A binder for this site on the Fels-1 prophage protein-like protein of Gammaproteobacteria has to cover a surface where aromatic rings lie among polar and charged side chains. The chemical problem is to bury the rings snugly without leaving their polar neighbors cut off from water and short of partners. All the structures and outcomes described here were predicted by computation, and none came from an experiment.

Target sequence: MKRYLIIVLLVVLSPSTFAKPAPALKNPTQGVLCDQYFCANRNGISDSLTLTYLGEKRAKALASQGAFDKSAFTFSNGVFCDVKEKLCHVDRYFSDGKRSPVAEKETRLLFSGGDSQ

Starting nanobody (VHH) sequence: QVQLQESGGGLVQPGGSLRLSCAASGFTVSDYFMSWVRQAPGEGREWVSFIFPGGGETYYADSVKGRFTIARDNVKNTLYLLMDSLKSDDTAVYYCAKLSGFLGGAGEDYWGQGTQVTVSS

Structure prediction before any mutation:
Amino acid sequence: MKRYLIIVLLVVLSPSTFAKPAPALKNPTQGVLCDQYFCANRNGISDSLTLTYLGEKRAKALASQGAFDKSAFTFSNGVFCDVKEKLCHVDRYFSDGKRSPVAEKETRLLFSGGDSQ
Amino acid sequence: QVQLQESGGGLVQPGGSLRLSCAASGFTVSDYFMSWVRQAPGEGREWVSFIFPGGGETYYADSVKGRFTIARDNVKNTLYLLMDSLKSDDTAVYYCAKLSGFLGGAGEDYWGQGTQVTVSS
């Protein structure tokens, strides 16, 4: 009577020493993205959306900073968006004279959902 | 003439701490959006932290939130980055930047020469 020893080779690959994915932005309604500091739509950083989705403390903090360009901005996860381009990029920096790759998910959520025909 | 000079980098072990300094001249630090930005070898630049002019509200990239603190000393006209709980992924050249707008709008930024931070066991 032979007993078979079943050797299960468990190759346990530890998940990751890989860099963690950047946290997703909040998408509280169609065409709006928020991080913990502000909300924006296809027209840029919005004081009223920031009040609506992040509350009065955040809205006052943003408003107290005075006038600044709200049409080009970077979310806290590093994604950079430009209203004039109607694109978001994975970051705002140039590498070898080139813009960083398009952040397709954020571009679609912010710019394409309301304007697509 | 805008000048920014970073210092305070060095070699530290994982879990260690550093304080970076950025001495500024030619402008008043509290009048402008200021930032720390880092670049790891062979990689693109990553913004790290940002401080508003005036009231000085602070913002952090998600990768460093809770570990790093941006601060400024308006008497010394100096920007600081206090780095705690350092990880090997924090190894980079760190730059101080004077920004044209909120979190680096489309306009031109001014940069220092950078200071090397190396986190290694």

Residues are numbered sequentially along each chain, without an antibody scheme. In the starting model, the binder's CDR3 placed Phe102 against target Phe38, Ile45 and Phe68, while binder Leu103 and Asp109 engaged the region of target Thr74 and Arg92. CDR2 met target Tyr37, Arg58, Gln65 and Phe68, and framework residues Val37, Arg45 and Trp111 gathered around target Tyr93. Every replacement was made in the binder, and each variant was compared with the reference, meaning the best design up to that point.

G104W, in CDR3, was predicted to destabilize the complex. The glycine had only grazed target Thr74, Phe80 and Arg92, and with tryptophan there the binder could not be placed reliably. A broad, rigid indole may have been hard to accommodate in this part of the loop.

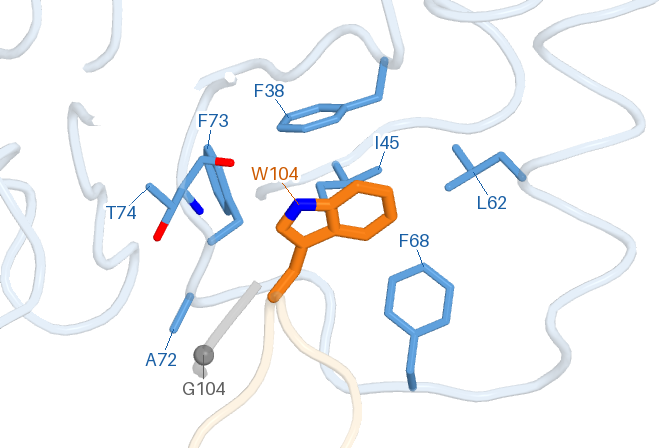
G104W is laid onto the earlier pose near target Phe68, Phe73 and Thr74, with the old side chain gray, the new one orange and target residues blue. Only one of the repeated predictions is pictured each time, with dashes for its possible hydrogen bonds; the description keeps to bonds found in a majority of the models.

The calculation disfavored F52Q, in CDR2. Binder Phe52 had rested against target Gln65 and Phe68, whereas the glutamine variant gave no dependable model of the complex. A flexible polar amide was probably a poor substitute for the flat, nonpolar face of the ring.

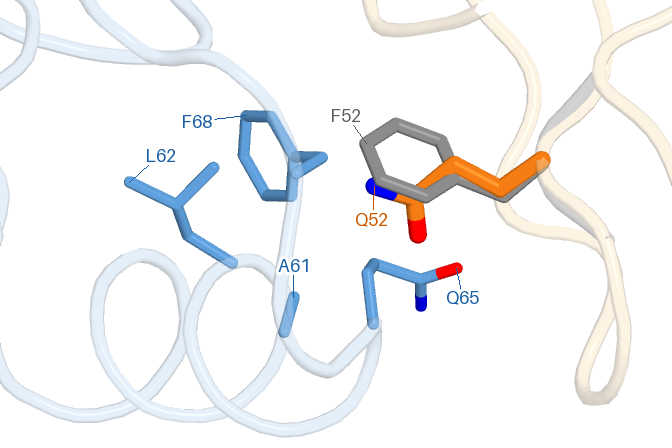
F52Q is overlaid on the earlier pose beside target Ala61, Leu62, Gln65 and Phe68.

Y59W in CDR2, combined with L103I and D109E in CDR3, was predicted to destabilize the complex. In the reference, binder Tyr59 lay against target Tyr37, the Leu103 backbone hydrogen-bonded to target Thr74 and Arg92, and Asp109 formed a salt bridge with that arginine. Each replacement kept the chemical class but altered size, branching or reach. The resulting pose was uncertain, and the loss could not be assigned to any one of them.

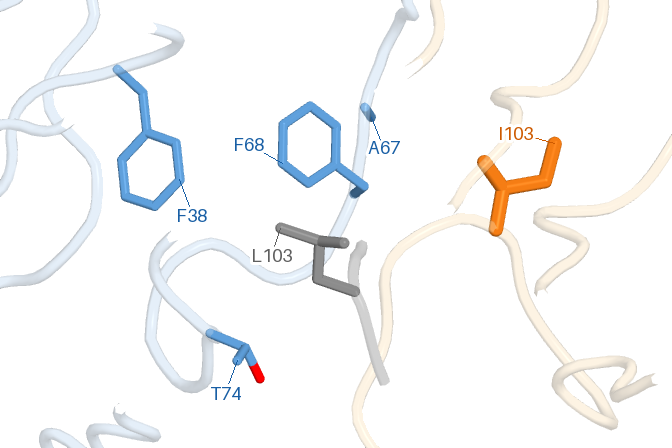
L103I is superimposed on the earlier pose with target Phe38, Ala67, Phe68 and Thr74.

Y59F on its own was disfavored by the calculation. It removed only the hydroxyl from the ring that had touched target Tyr37, yet no trustworthy pose emerged. The contacts did not explain this, since that hydroxyl had shown no hydrogen bond to the target.

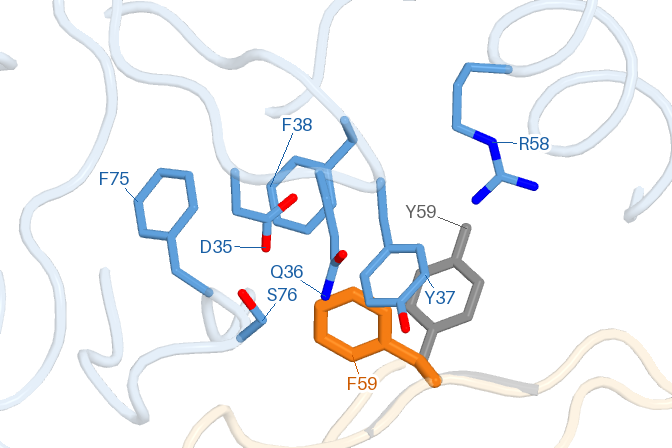
Y59F is laid onto the earlier pose among target Gln36, Tyr37, Phe38 and Ser76.

G104R was predicted to stabilize the complex, and this variant became the reference. Where glycine had made only glancing contact, the backbone of binder Arg104 hydrogen-bonded to target Arg92, although Phe33 in CDR1 lost its contact with target Phe68. Because the new bond came from the main chain, the arginine may have helped by biasing the shape of the loop. Unlike tryptophan, it is also slender and flexible, with a tip that is comfortable in water.

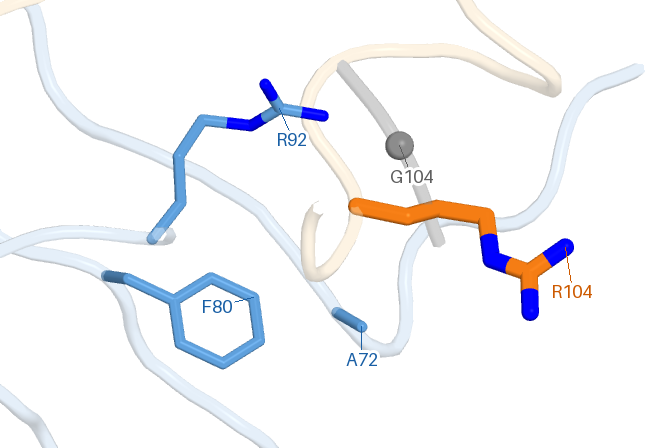
G104R is shown with target Ala72, Phe80 and Arg92.

The CDR3 pair L99G and G107A was strongly disfavored by the calculation. Binder Leu99 had just brushed target Arg92, as Gly107 had target Phe94, so little direct contact was at stake, but the variant had no well-defined placement. Adding a glycine at one point and removing one at another may have changed the conformations open to the loop.

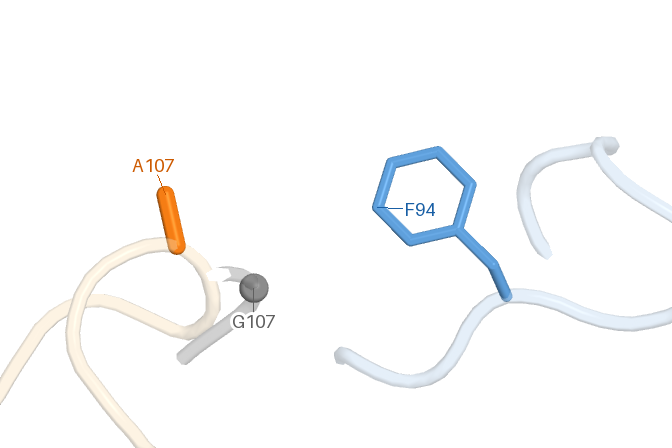
G107A appears next to target Phe94.

With F102Y, the prediction was a much less stable complex. Binder Phe102 had sat in the hydrophobic cluster of target Phe38, Ile45 and Phe68, and the tyrosine variant could not be positioned with confidence. A plausible reason was that the added hydroxyl needed both room and a hydrogen-bond partner, which such a cluster would not readily supply.

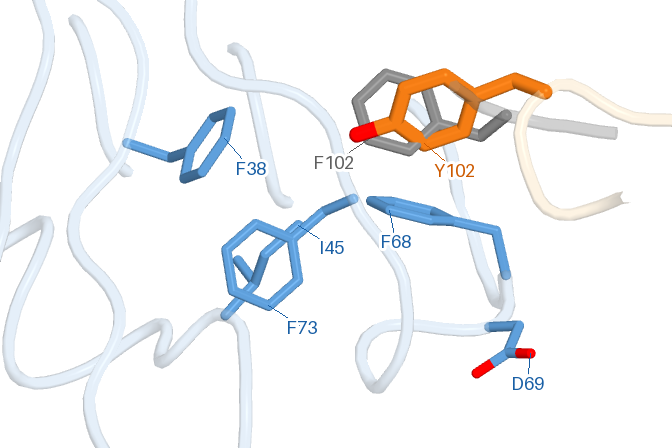
F102Y is overlaid on the earlier pose with target Phe38, Ile45, Phe68 and Phe73.

F52T was predicted to destabilize the complex severely. In this reference the binder's ring leaned on target Gln65, and its replacement left the binding mode unresolved. Threonine is short and branched, and probably could not cover the same surface. Together with F52Q, this suggested that smaller polar side chains suited the position poorly.

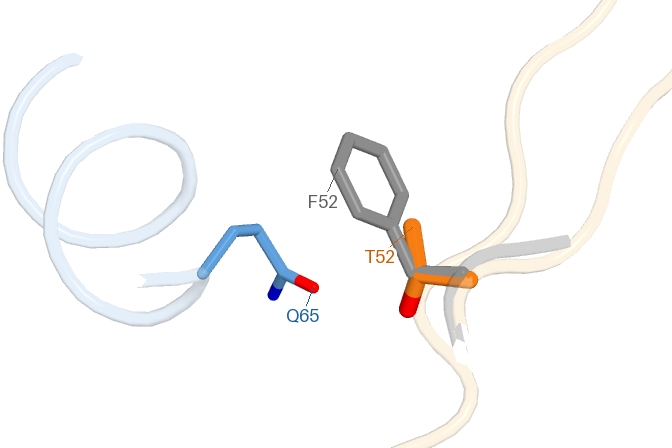
F52T is set onto the earlier pose beside target Gln65.

The calculation heavily disfavored T58L in CDR2 together with G105I in CDR3. Binder Thr58 had made marginal contact with target Tyr37, and Gly105 with target Phe80, Arg92 and Arg99. No reliable pose showed where the larger side chains went. Isoleucine branches next to the backbone and might have strained CDR3, but the CDR2 replacement could equally have been responsible.

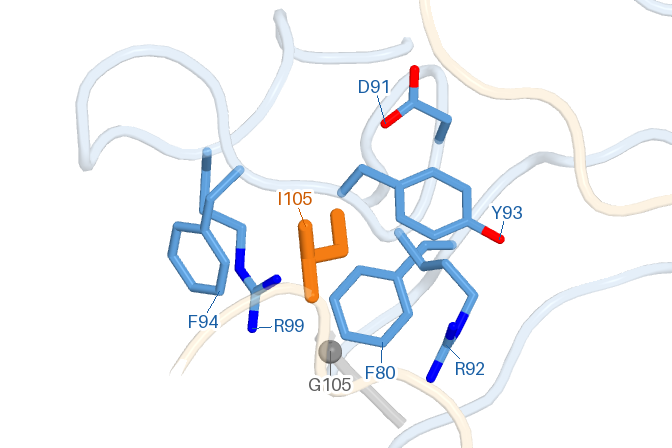
G105I is laid onto the earlier pose near target Phe80, Arg92, Phe94 and Arg99.

A variant carrying F50Y in CDR2 with L99E and R104L in CDR3 was predicted to destabilize the complex greatly. Binder Phe50 had held no consistent target contact and Leu99 had scarcely reached target Arg92, while the Arg104 backbone had bonded to that residue. Giving up the arginine may have contributed, but with three simultaneous changes and an uncertain pose, the cause stayed open.

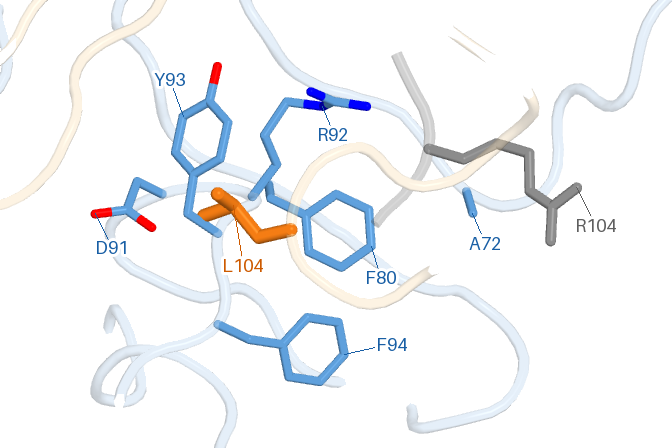
R104L is superimposed on the earlier pose with target Ala72, Phe80 and Arg92.

E57L in CDR2 and G105M in CDR3 were together favored by the calculation, and both were carried forward. Binder Glu57 had formed a salt bridge with target Arg58 and touched target Gln65; leucine gave up the bridge and settled against Ala61 and Gln65 on the target's helix. Binder Met105 packed against target Phe80, Phe94 and Arg99, where glycine had offered almost nothing. Methionine's unbranched, polarizable chain adapts well to aromatic rings, though this variant alone could not apportion the gain.

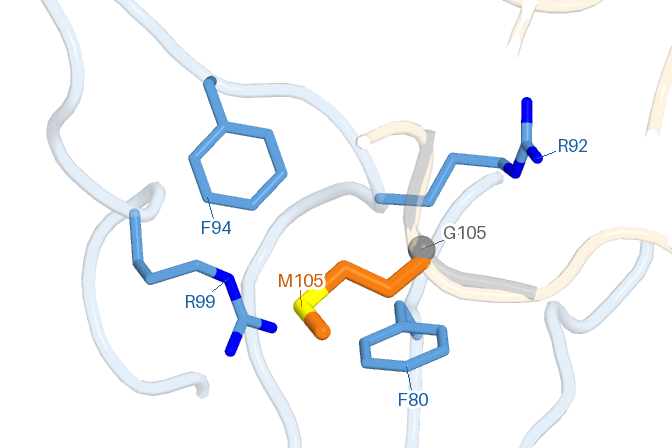
G105M is shown among target Phe80, Arg92, Phe94 and Arg99.

L103F was predicted to destabilize the complex. Binder Leu103 had touched target Thr74 and made backbone hydrogen bonds to target Thr74 and Arg92. Phenylalanine lay against target Phe73 and Thr74, but those bonds disappeared, as did the contact of binder Phe102 with target Phe73. Binder Lys65 also came near the like-charged target Arg58. The larger ring seemed to have gained its packing by pulling the loop's backbone out of position.

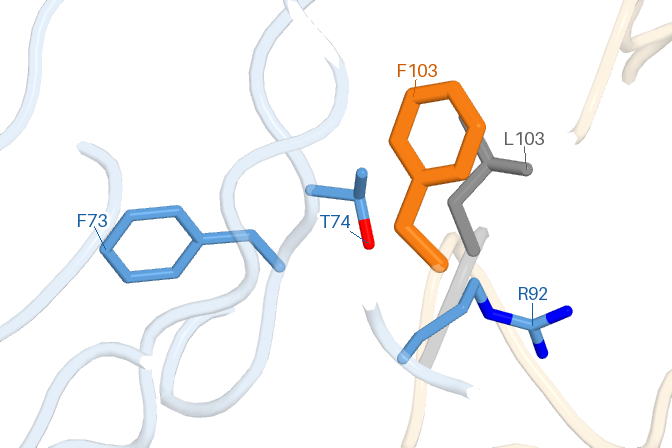
L103F is drawn with target Phe73, Thr74 and Arg92.

F102I was strongly disfavored by the calculation. The phenyl ring had contacted target Phe38, Ile45, Phe68 and Phe73, whereas isoleucine kept no persistent contact, and neighboring binder Leu103 lost its hold on target Thr74. New contacts from binder Trp47 to target Gly78, and from binder Phe50 to target Thr74 and Arg92, suggested a shifted pose. Hydrophobicity alone appeared insufficient here without the ring's length and flatness.

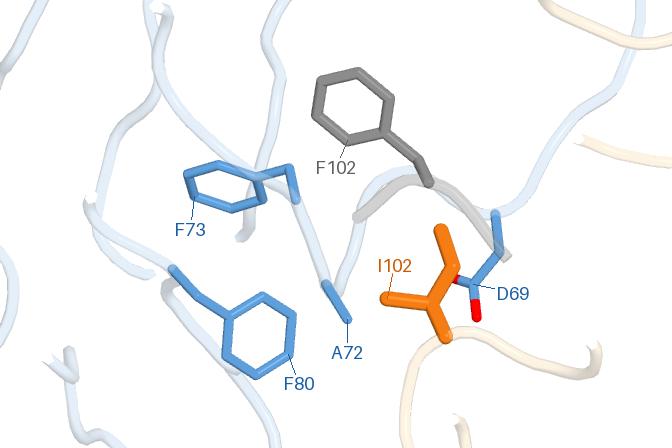
F102I is shown with the old binder laid onto the new pose, near target Asp69, Ala72, Phe73 and Phe80.

The combination of Y59I, L103P and G107D was predicted to stabilize the complex and became the reference. Binder Ile59 kept the contact with target Tyr37 but lost one that tyrosine had by then made with target Phe38. Binder Pro103 preserved the backbone bonds to target Thr74 and packed against target Arg92 in place of hydrogen-bonding to it, while Asp107 met target Phe94 more fully than glycine had. In CDR2, the backbones of Gly56 and Leu57 gained bonds to target Gln65, and Leu57 reached target Leu62. Proline may have stiffened CDR3 in a suitable shape, but its share was not isolated.

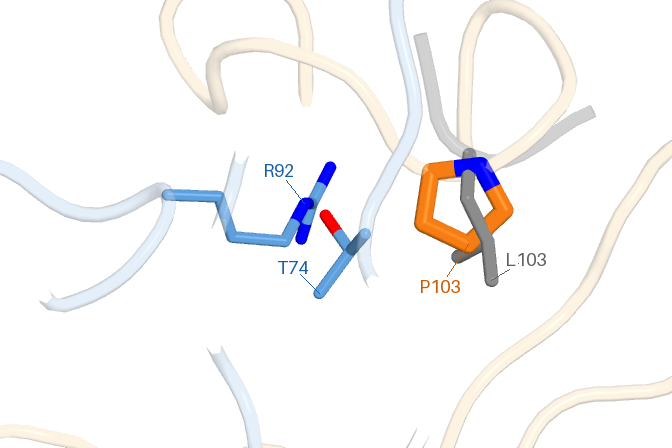
L103P appears with target Thr74 and Arg92.

The calculation disfavored the charge reversal D107R. Both side chains lay against target Phe94, so the local contact did not explain the difference. Farther away, binder Gly56 lost its bond to target Gln65, and binder Asp89 lost a salt bridge with target Lys20, which hinted at a change in how the whole nanobody sat.

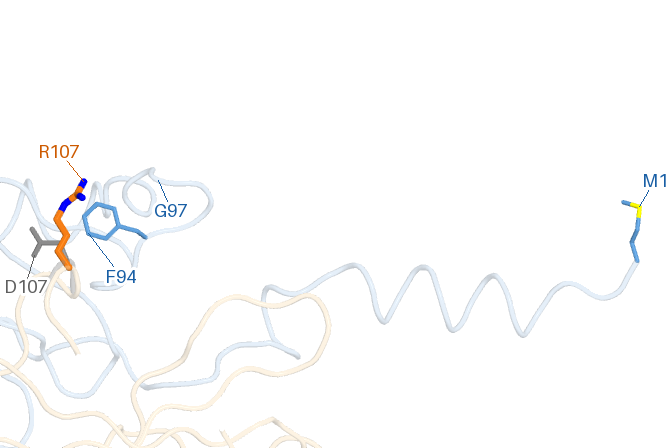
D107R is drawn beside target Met1, Phe94 and Gly97.

M105G, a return to the starting residue, was predicted to destabilize the complex sharply. Packing against target Phe80, Phe94 and Arg99 gave way to faint contact. Binder Pro103 also lost its main-chain pairing with target Thr74, Arg104 left target Ala72, and the bridge from binder Asp89 to target Lys20 vanished. This variant isolated the methionine, which appeared both to fill its own site and to steady the adjacent loop.

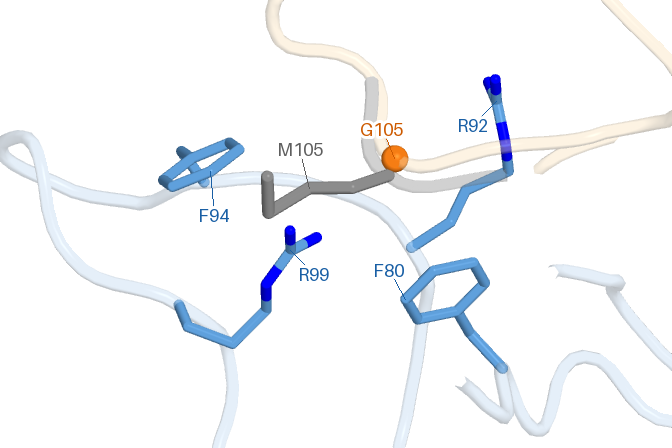
M105G is shown with target Phe80, Arg92, Phe94 and Arg99.

I59M was favored by the calculation and was kept in the reference. Isoleucine had touched only target Tyr37, while methionine reached target Phe38 as well. Its longer, pliable chain probably followed the two rings more closely. Size alone was an unlikely explanation, given that phenylalanine had been disfavored here in the starting background.

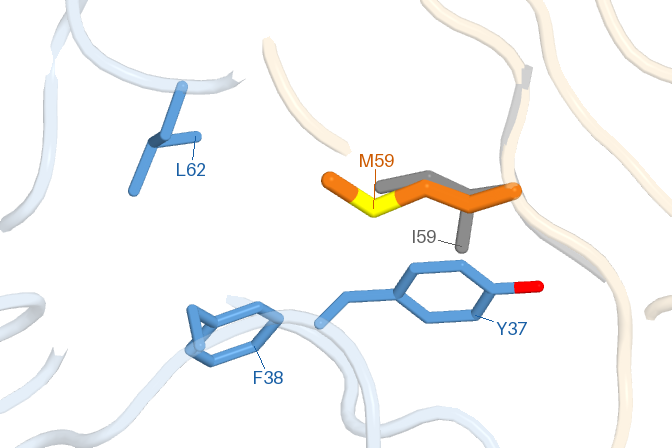
I59M appears alongside target Tyr37, Phe38 and Leu62.

D109P was predicted to destabilize the complex by a wide margin. Binder Asp109 had formed the salt bridge with target Arg92, and the proline variant yielded no convincing pose. Proline both removed the charge and constrained the backbone near the base of CDR3, and either could have mattered.

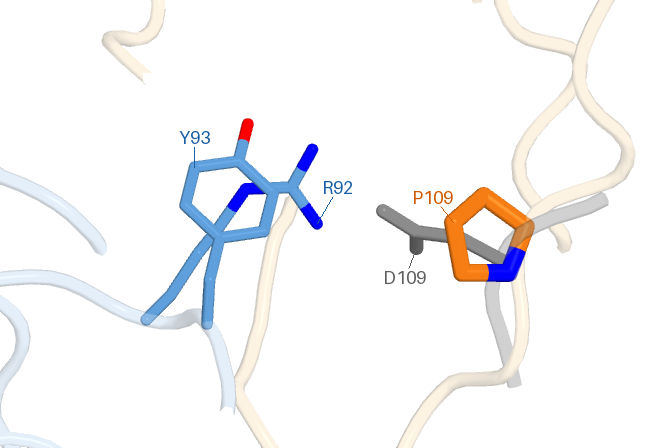
D109P is shown near target Arg92 and Tyr93.

The best design overall was therefore the I59M variant, which the calculation favored far above the start. It differed from the starting nanobody by E57L, Y59M, L103P, G104R, G105M and G107D, and its interface was modelled with confidence.

Final sequence: QVQLQESGGGLVQPGGSLRLSCAASGFTVSDYFMSWVRQAPGEGREWVSFIFPGGGLTMYADSVKGRFTIARDNVKNTLYLLMDSLKSDDTAVYYCAKLSGFPRMADEDYWGQGTQVTVSS

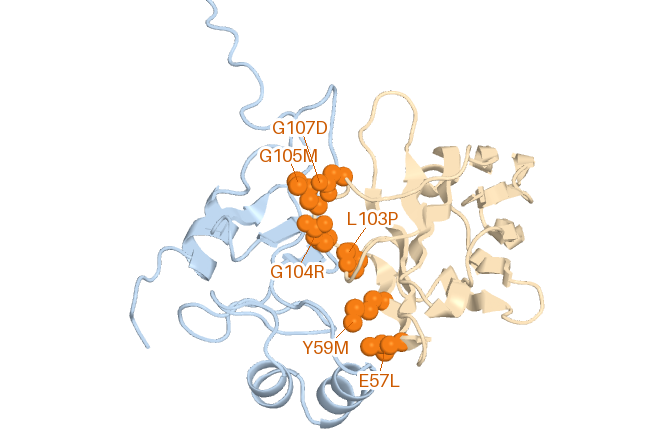
The whole final complex is shown with the target pale blue, the binder pale orange and the side chains that differ from the start as orange spheres.

Against this target, the predictions favored a CDR3 with two nonpolar anchors: phenylalanine at 102 for target Phe38, Ile45, Phe68 and Phe73, and methionine at 105 for target Phe80, Phe94 and Arg99. Around them, the backbone of binder Pro103 bonded to target Thr74, and those of Arg104 and Ala106 to target Arg92. Aspartate at binder position 109 paired with that same arginine, and aspartate was preferred to arginine at 107. In CDR2, the favored arrangement had phenylalanine at 52, methionine at 59 across target Tyr37 and Phe38, and leucine at 57 along the helix, although Leu57, like Pro103, was never tested alone. Framework residues Val37, Arg45, Trp47 and Trp111 surrounded target Tyr93 and were never varied.

The predictions argued against adding a hydroxyl or losing the ring at binder position 102, placing small polar residues at 52, putting bulky aromatics at 103 or 104, leaving 105 without a side chain, and introducing proline at 109. On the whole, they favored added nonpolar contact when it left the CDR3 backbone able to hydrogen-bond to the target.